# Shaping a minibinder against Csa3

The starting design is an 82-residue helical minibinder that lays its second and third helices on a largely helical, hydrophobic surface of the Csa3 CRISPR-associated Rossmann-like domain-containing protein from Caldisphaera sp. All structures and outcomes here are computed predictions, not measurements of binding.

Target sequence: MRLFVFPIGFHEDFAIRTLNKFSASKEDKIIAITLSPAVNATKNAFNSLTLNAQRIGISDINLIEIDSTDFSKVVMTIIKKFNELNIKPEQIIIDTSGGLRIFDLALFFSGFLLSLKGFKSTLIIQPESANYETTSLDLRELLNILRLDVSSIEIINQIDVNEGSTIEELSGKLNVADKTIRNKISELKKLNLIMQKGRGQGIYLTDLGLLVKELSKVQSIGEIDE

Starting binder: GLMEKVQKILEKAEGKSPKELIKAMFKILKLAVKYFDKEEKKLKKKKGKLSKKEKEKKENKILKQVAKAFGAAFKLYAKAMQ

Co-folded model of the target and the binder:
Amino acid sequence: MRLFVFPIGFHEDFAIRTLNKFSASKEDKIIAITLSPAVNATKNAFNSLTLNAQRIGISDINLIEIDSTDFSKVVMTIIKKFNELNIKPEQIIIDTSGGLRIFDLALFFSGFLLSLKGFKSTLIIQPESANYETTSLDLRELLNILRLDVSSIEIINQIDVNEGSTIEELSGKLNVADKTIRNKISELKKLNLIMQKGRGQGIYLTDLGLLVKELSKVQSIGEIDE
Amino acid sequence: GLMEKVQKILEKAEGKSPKELIKAMFKILKLAVKYFDKEEKKLKKKKGKLSKKEKEKKENKILKQVAKAFGAAFKLYAKAMQ
């Protein structure tokens, strides 16, 4: 069972496209979010979304009206409503393509909070033109970057972007035993920050690992304590 | 607590360049995640001593602090993009 979450404004088309792209099924649940009180255009958009969901067999669809534009209040209201559902979805799909920008942003950060709690939260960004591809992002992967310790960042910084690095090279540069480097490499591989082409081959950064290396240049310039 | 540290970062970032605002934003995000992880560990140690309702109340308090920190980070982002 998956949970779909949409900020809804005057048009339901983004939500319907996401339901179709993810092959939403009768077991899935839908939450639409809007500012209280919902105006007639929003109610009509929600009614149309409900009709489309019913054709798929989805009966569990709710409109949540939030009586605030204060960021932290909106986020905490979303989290409270999620907890009240008392569900354990395999995935939470958050489409921030429609509705008010403050709700898009609040839903993005709500997805981060749910990822901190261990849920698989996927952010969907649809372009205005259907000719462009939909972007999806696993928020747990982004969160892992914020959790990296200093030693992990040091290893990532030492990996050559073009040629990669060997365990022996990293061990020598960092003055740390091969076993310690091997253990850290195993951890970083699980986080999708590095890859190996085979045992005894070079260690390379993934796209996410390269992002960490670029971000750490800001951290390692001596202006970030801790 | 968390928001005291966040406030110090905001004060140091006052009037700084967009690059410095983005650095401060990132520092706040890391601090908020660190705070969450620390407080969740404390709550897990007390799991057998707290009712389900008491645990949920304490978790919501933790999440509220993190949400406030995220809000502060967003304000820095918005200012940097002006």

On binder helix 2, Phe26, Leu29 and Val33 gather around target Leu146, Phe36 rests on target Leu116, and Asp37 pairs with target Arg147. On helix 3, Leu63, Val66, Ala67, Phe70 and Phe74 cover a target patch that includes Met76, Leu105, Phe109 and Leu113. Each candidate is compared with the parent sequence, the best binder up to that point.

## Helix 2 beside target Leu146 and Leu215

Lys30→Arg replaces a lysine that only grazes target Leu146 and Ile153. The candidate ranks higher and becomes the parent sequence. Arg30 lies against target Leu146 and hydrogen-bonds to the backbone of both Leu146 and Leu148. Its broad guanidinium group probably bridges carbonyls that lysine's single amine serves less well.

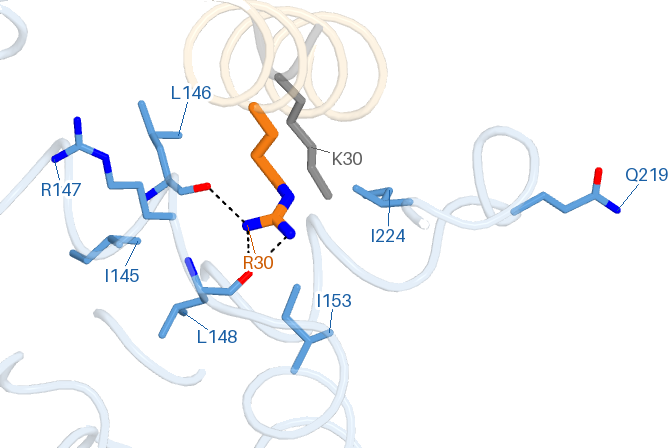
Lys30→Arg near target Leu146 and Leu148, with the old side chain gray, the new one orange and target residues blue. These views use one predicted model apiece and draw its polar contacts as dashes; the text follows the consensus of the predictions, so the two can differ.

Phe26→Trp/Val33→Leu/Gly71→Glu enlarges three residues. Phe26 touches target Leu146 and Leu215, Val33 sits among target Leu116, Leu143, Leu146 and Arg147, and Gly71, on helix 3, skims target Phe71. By the score, the result is far inferior. Trp26 keeps its partners and Glu71 meets target Phe71 and Ser72, but Leu33 loses target Arg147 and Arg30 no longer packs against target Leu146. Added bulk may unseat the helices, though no single mutation can be blamed.

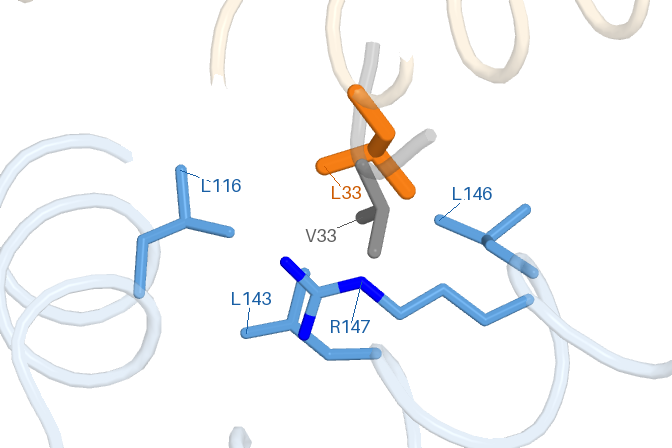
Val33→Leu among target Leu116, Leu143, Leu146 and Arg147.

In Lys23→Gln/Phe74→Tyr, the old lysine lies along target Leu215 and Val218, and the helix 3 phenylalanine touches target Leu105. This pair ranks higher, and both mutations are carried forward. Gln23 retains the packing and adds a hydrogen bond to the backbone of target Glu214, while Tyr74 reaches target Phe71 and Ile102 as well as Leu105. Either the amide's bond or the ring's wider coverage could account for the gain.

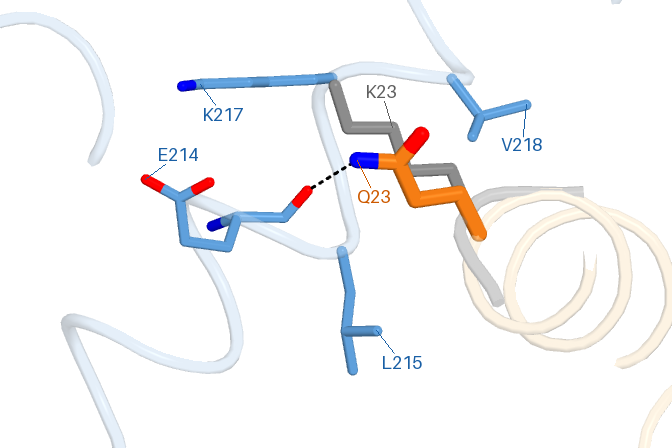
Lys23→Gln beside target Glu214, Leu215 and Val218.

Phe26→Leu/Lys68→Gln changes a ring that now contacts target Leu146, Leu215 and Ser216, plus a helix 3 lysine at the fringe of target Ser72. The candidate ranks far lower. Gln68 stays marginal, whereas Leu26 hardly reaches the target and Gln23 loses its backbone hydrogen bond. The likelier cause is that leucine cannot fill the space the ring leaves.

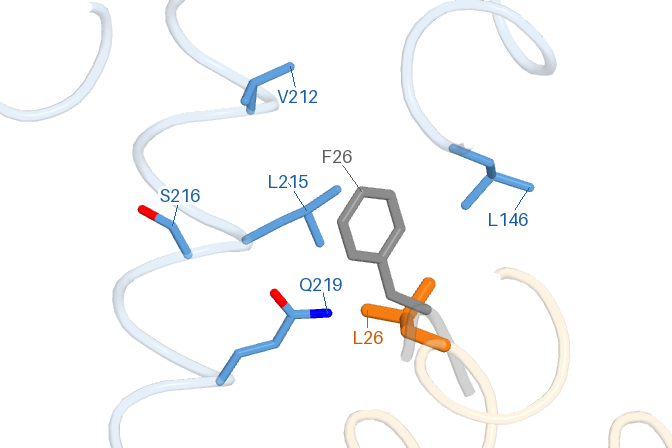
Phe26→Leu with target Leu146, Leu215 and Ser216.

## The flanks near target Lys117 and Ile221

Phe36→Tyr adds a hydroxyl to the helix 2 ring resting on target Leu116. The ranking hardly moves, and the parent sequence stays. Tyr36 makes the same contact, suggesting that the ring does the work. A new salt bridge between binder Lys34 and target Glu226 brings no evident benefit.

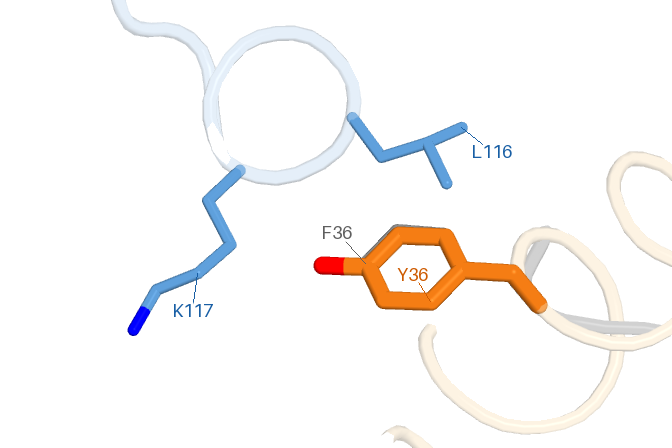
Phe36→Tyr next to target Leu116 and Lys117.

Lys27→Glu reverses the charge of a helix 2 residue lying against target Glu223 and Ile224. It comes out level and is not kept. Glu27 touches target Ile221 instead, so this stretch near the target's C-terminus seems to accommodate either charge.

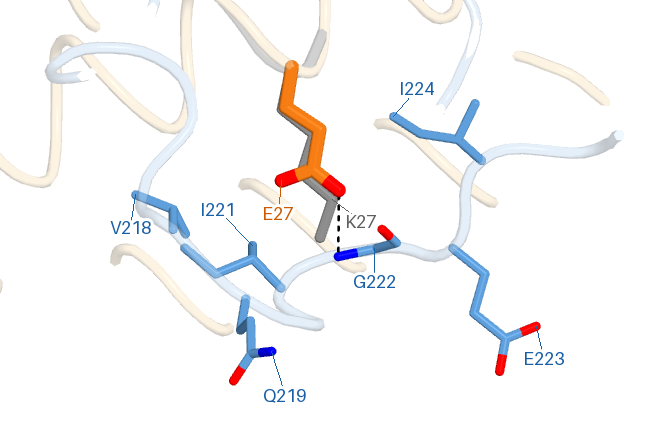
Lys27→Glu near target Ile221, Glu223 and Ile224.

Lys38→Arg/Leu63→Asp alters two loosely engaged residues: Lys38 brushes target Glu226, and Leu63 now only skims target Met76, Ile79, Leu113 and Lys117. The candidate is superior by the score and becomes the parent sequence. Arg38 remains peripheral, but Asp63 sits against target Met76 and forms a salt bridge with target Lys117. Binder Phe36 also gains contact with target Leu113 and Lys117. Trading a poorly packed leucine for a charge pair is a plausible explanation, although Asp63 is not tested alone.

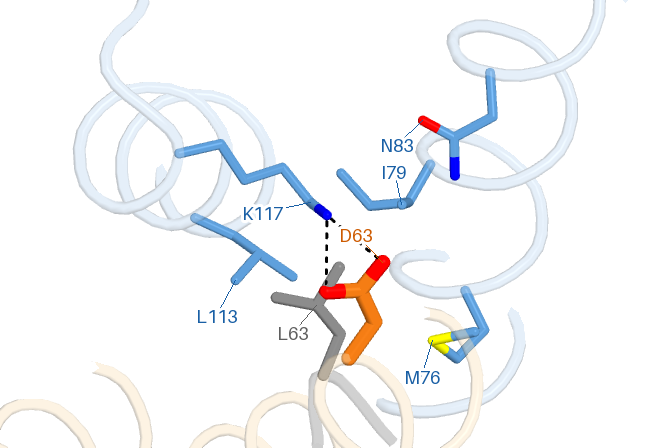
Leu63→Asp with target Met76, Leu113 and Lys117.

In Leu21→Lys/Lys27→Leu/Ala73→Val, only Lys27 starts with a steady partner, touching target Val218 and hydrogen-bonding to its backbone. The trio ranks higher and is carried forward. Lys21 stays off the interface, Leu27 merely grazes target Ile221 and Gly222, and Val73 on helix 3 now reaches target Phe109. Valine's extra methyl groups against that ring may supply the gain, but the three effects cannot be separated.

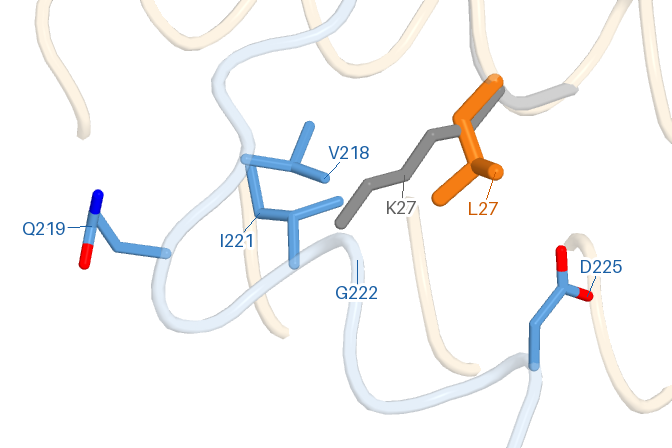
Lys27→Leu near target Val218, Ile221 and Gly222.

## Along helix 2 and across to target Met76

Gln23→Phe/Phe36→Leu replaces the amide bonded to the backbone of target Glu214 and the ring covering target Leu113, Leu116 and Lys117. It ranks far below the parent sequence. Phe23 cannot make that hydrogen bond and moves to target Gln219, Leu36 holds only target Leu116, and binder Lys19 loses its salt bridge to target Glu214. Helix 2 appears to loosen at both ends of its contact, and either mutation could be responsible for the drop.

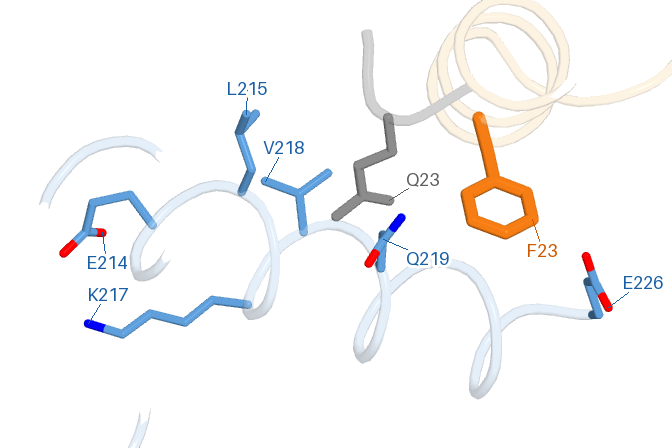
Gln23→Phe with target Glu214, Leu215 and Gln219.

Ile22→Met/Phe36→Tyr/Lys64→Leu changes an isoleucine just within reach of target Leu215, the same ring at position 36, and a lysine lying on target Met76. The score is essentially unchanged, so none is retained. Met22 settles against target Leu215, Leu64 keeps target Met76, and Tyr36 loses target Lys117. Binder Arg30 also gives up its packing against target Leu146, so gains and losses may cancel.

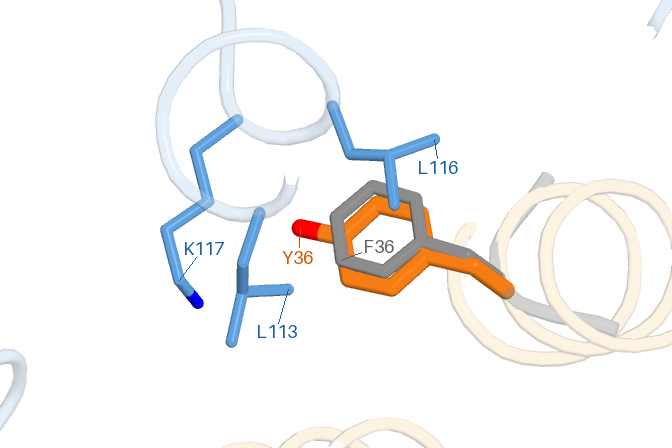
Phe36→Tyr beside target Leu113, Leu116 and Lys117.

Phe36→Tyr/Ala78→Met pairs the ring mutation over target Leu113, Leu116 and Lys117 with one at a helix 3 alanine that has no stable target contact. This candidate ties with the parent sequence and is set aside. Tyr36 keeps both target leucines, and Met78 finds no partner, presumably lying too far out for added length to help.

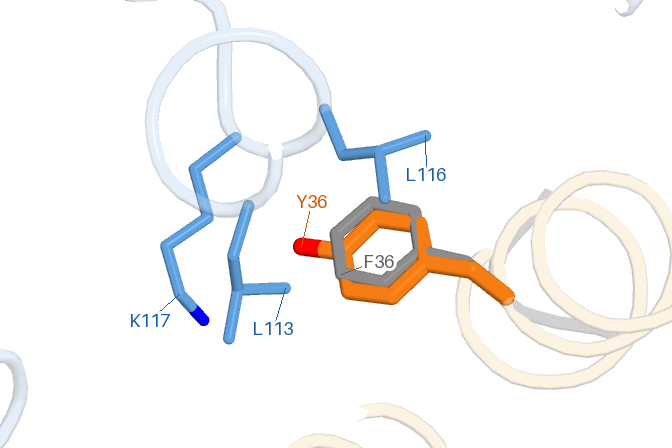
Phe36→Tyr and the neighboring target Leu113, Leu116 and Lys117.

Arg30→Ile/Val33→Ile changes the arginine bonded to the target backbone at Leu146 and Leu148, and the valine nestled among target Phe112, Leu116, Leu143, Leu146 and Arg147. The pair is inferior by the score. Ile33 preserves all of valine's contacts, but Ile30 has no side-chain donor and scarcely meets the target. Binder Lys19 and Gln23 also lose their links to target Glu214. The contacts point to the missing arginine as the more probable cause.

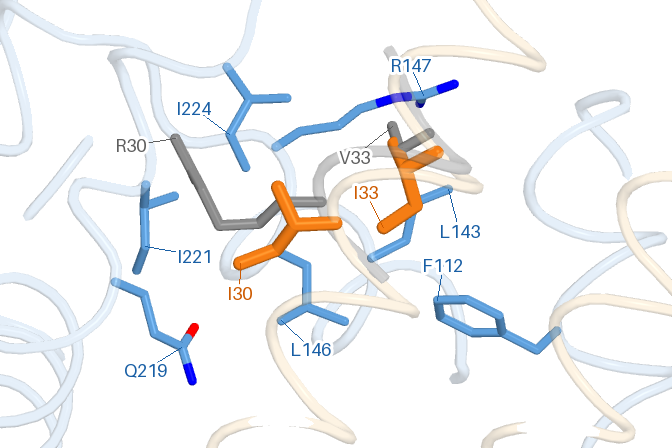
Arg30→Ile/Val33→Ile with target Phe112, Leu143, Leu146 and Arg147.

Phe36→Tyr/Lys64→Leu revisits the ring beside target Lys117 and the lysine on target Met76. It ranks about even, leaving the parent sequence in place. Tyr36 touches target Leu113 and Leu116, and Leu64 still meets target Met76, which suggests that leucine and lysine's hydrocarbon stem serve similarly there.

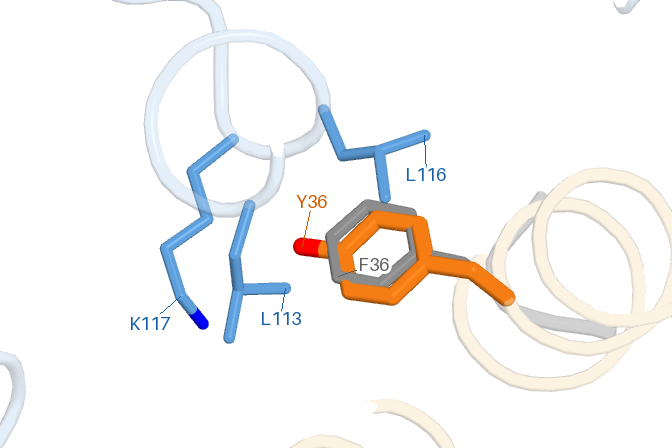
Phe36→Tyr shown with target Leu113, Leu116 and Lys117.

Phe36→Tyr/Asn60→Met combines that ring mutation with one at a helix 3 asparagine in faint contact with target Met76 and Lys80. No real difference in rank follows, and it is not adopted. Tyr36 again holds the two target leucines, while Met60 lies against target Met76 and Lys80. The contacts do not explain why this extra packing earns nothing.

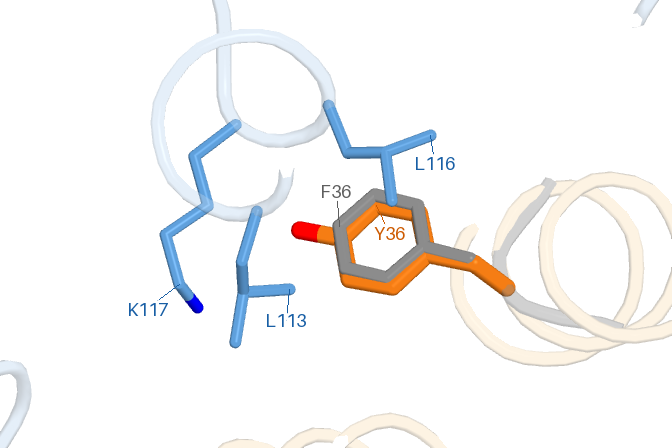
Target Leu113, Leu116 and Lys117 around Phe36→Tyr.

In Ile22→Met/Phe36→Tyr, the isoleucine grazes target Leu215 and the phenylalanine spans target Leu113, Leu116 and Lys117. The candidate is on a par with the parent sequence, which stands. Tyr36 keeps all those partners this time, and Met22 engages target Leu215. As in the other Met22 candidate, binder Arg30 loses its packing against target Leu146, possibly offsetting the new contact.

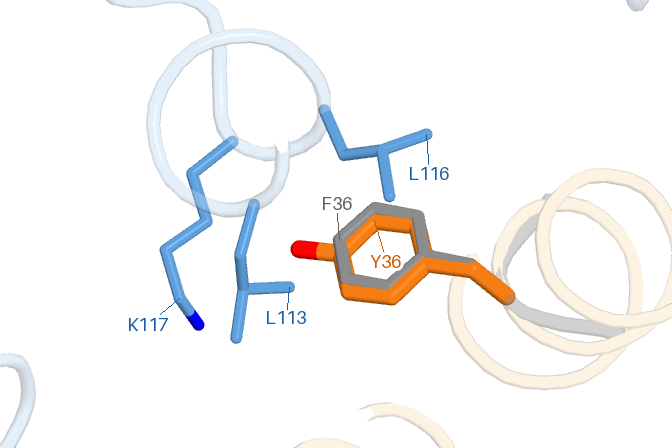
Phe36→Tyr alongside target Leu113, Leu116 and Lys117.

## The aromatic patch and the periphery

Ala13→Gly/Phe70→Gln changes a helix 1 alanine that brushes target Ile221 and a helix 3 ring set against target Phe109 and Phe112. The ranking holds steady, and neither is kept. Gly13 has no lasting contact, while Gln70 stays against target Phe109 and hydrogen-bonds to its backbone. That bond may compensate for the lost aromatic packing.

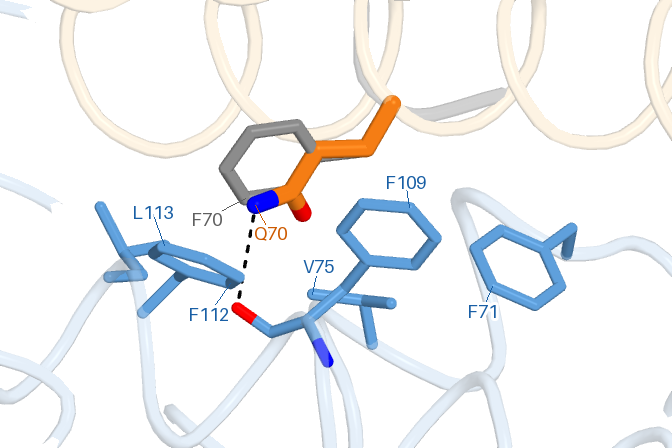
Phe70→Gln among target Phe71, Phe109, Phe112 and Leu113.

Glu20→Met/Leu31→Tyr alters two helix 2 residues, the first lightly touching target Ile221 and the second without a steady partner. It ranks about the same and is not carried forward. Neither new side chain makes a consistent target contact, which probably explains the indifference.

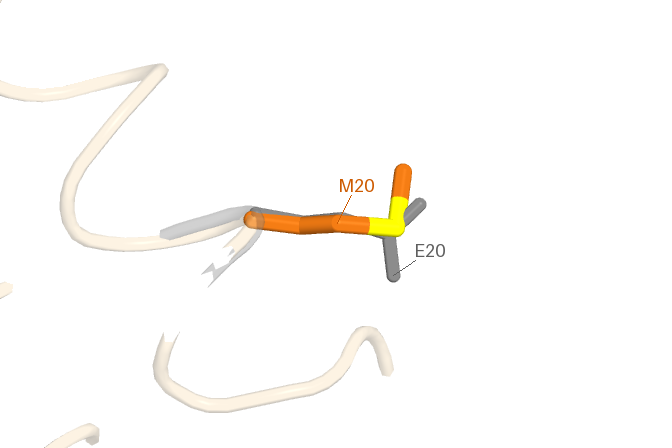
Glu20→Met, with no target residue near enough to be drawn.

## The whole interface

The best design carries Leu21→Lys/Lys23→Gln/Lys27→Leu/Lys30→Arg/Lys38→Arg/Leu63→Asp/Ala73→Val/Phe74→Tyr. It ranks far higher than the start, and its interface is predicted with confidence.

Final binder: GLMEKVQKILEKAEGKSPKEKIQAMFLILRLAVKYFDREEKKLKKKKGKLSKKEKEKKENKIDKQVAKAFGAVYKLYAKAMQ

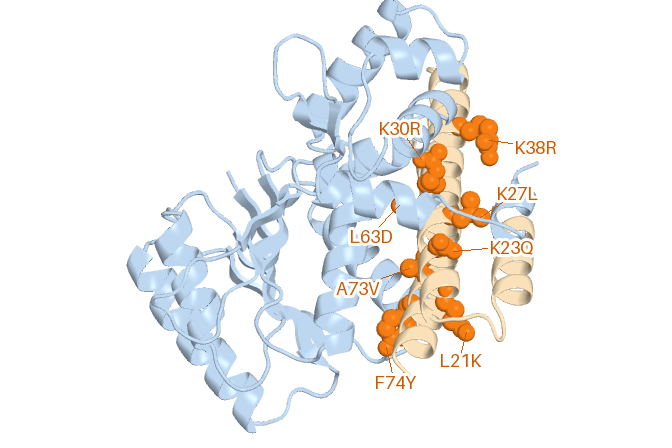
The final complex, with the target pale blue, the binder pale orange and side chains that differ from the start as orange spheres.

The predictions favor a closely fitted hydrophobic center with polar anchors around it. On binder helix 2, that means phenylalanine at 26 against target Leu146 and Leu215, a compact valine at 33, and either phenylalanine or tyrosine at 36 over target Leu116. Arg30, the only gain traced to a single mutation, hydrogen-bonds to the target backbone, as does Gln23. Binder Lys19, Asp37 and Asp63 complement target Glu214, Arg147 and Lys117, respectively.

On helix 3, the favored design places small nonpolar residues at 66, 67 and 73 against target Leu113, Met76 and Phe109, and tyrosine at 74 against target Phe71 and Leu105. Position 70 appears to accept glutamine as well as phenylalanine.

The mutations to avoid are known only from combinations: resizing Phe26, putting leucine at 36, adding bulk at 33 and 71, and replacing the hydrogen-bonding residues at 23 or 30 with hydrophobic ones. Extra hydrophobic surface at outlying binder positions such as 20, 60 and 78 brings no predicted gain in binding.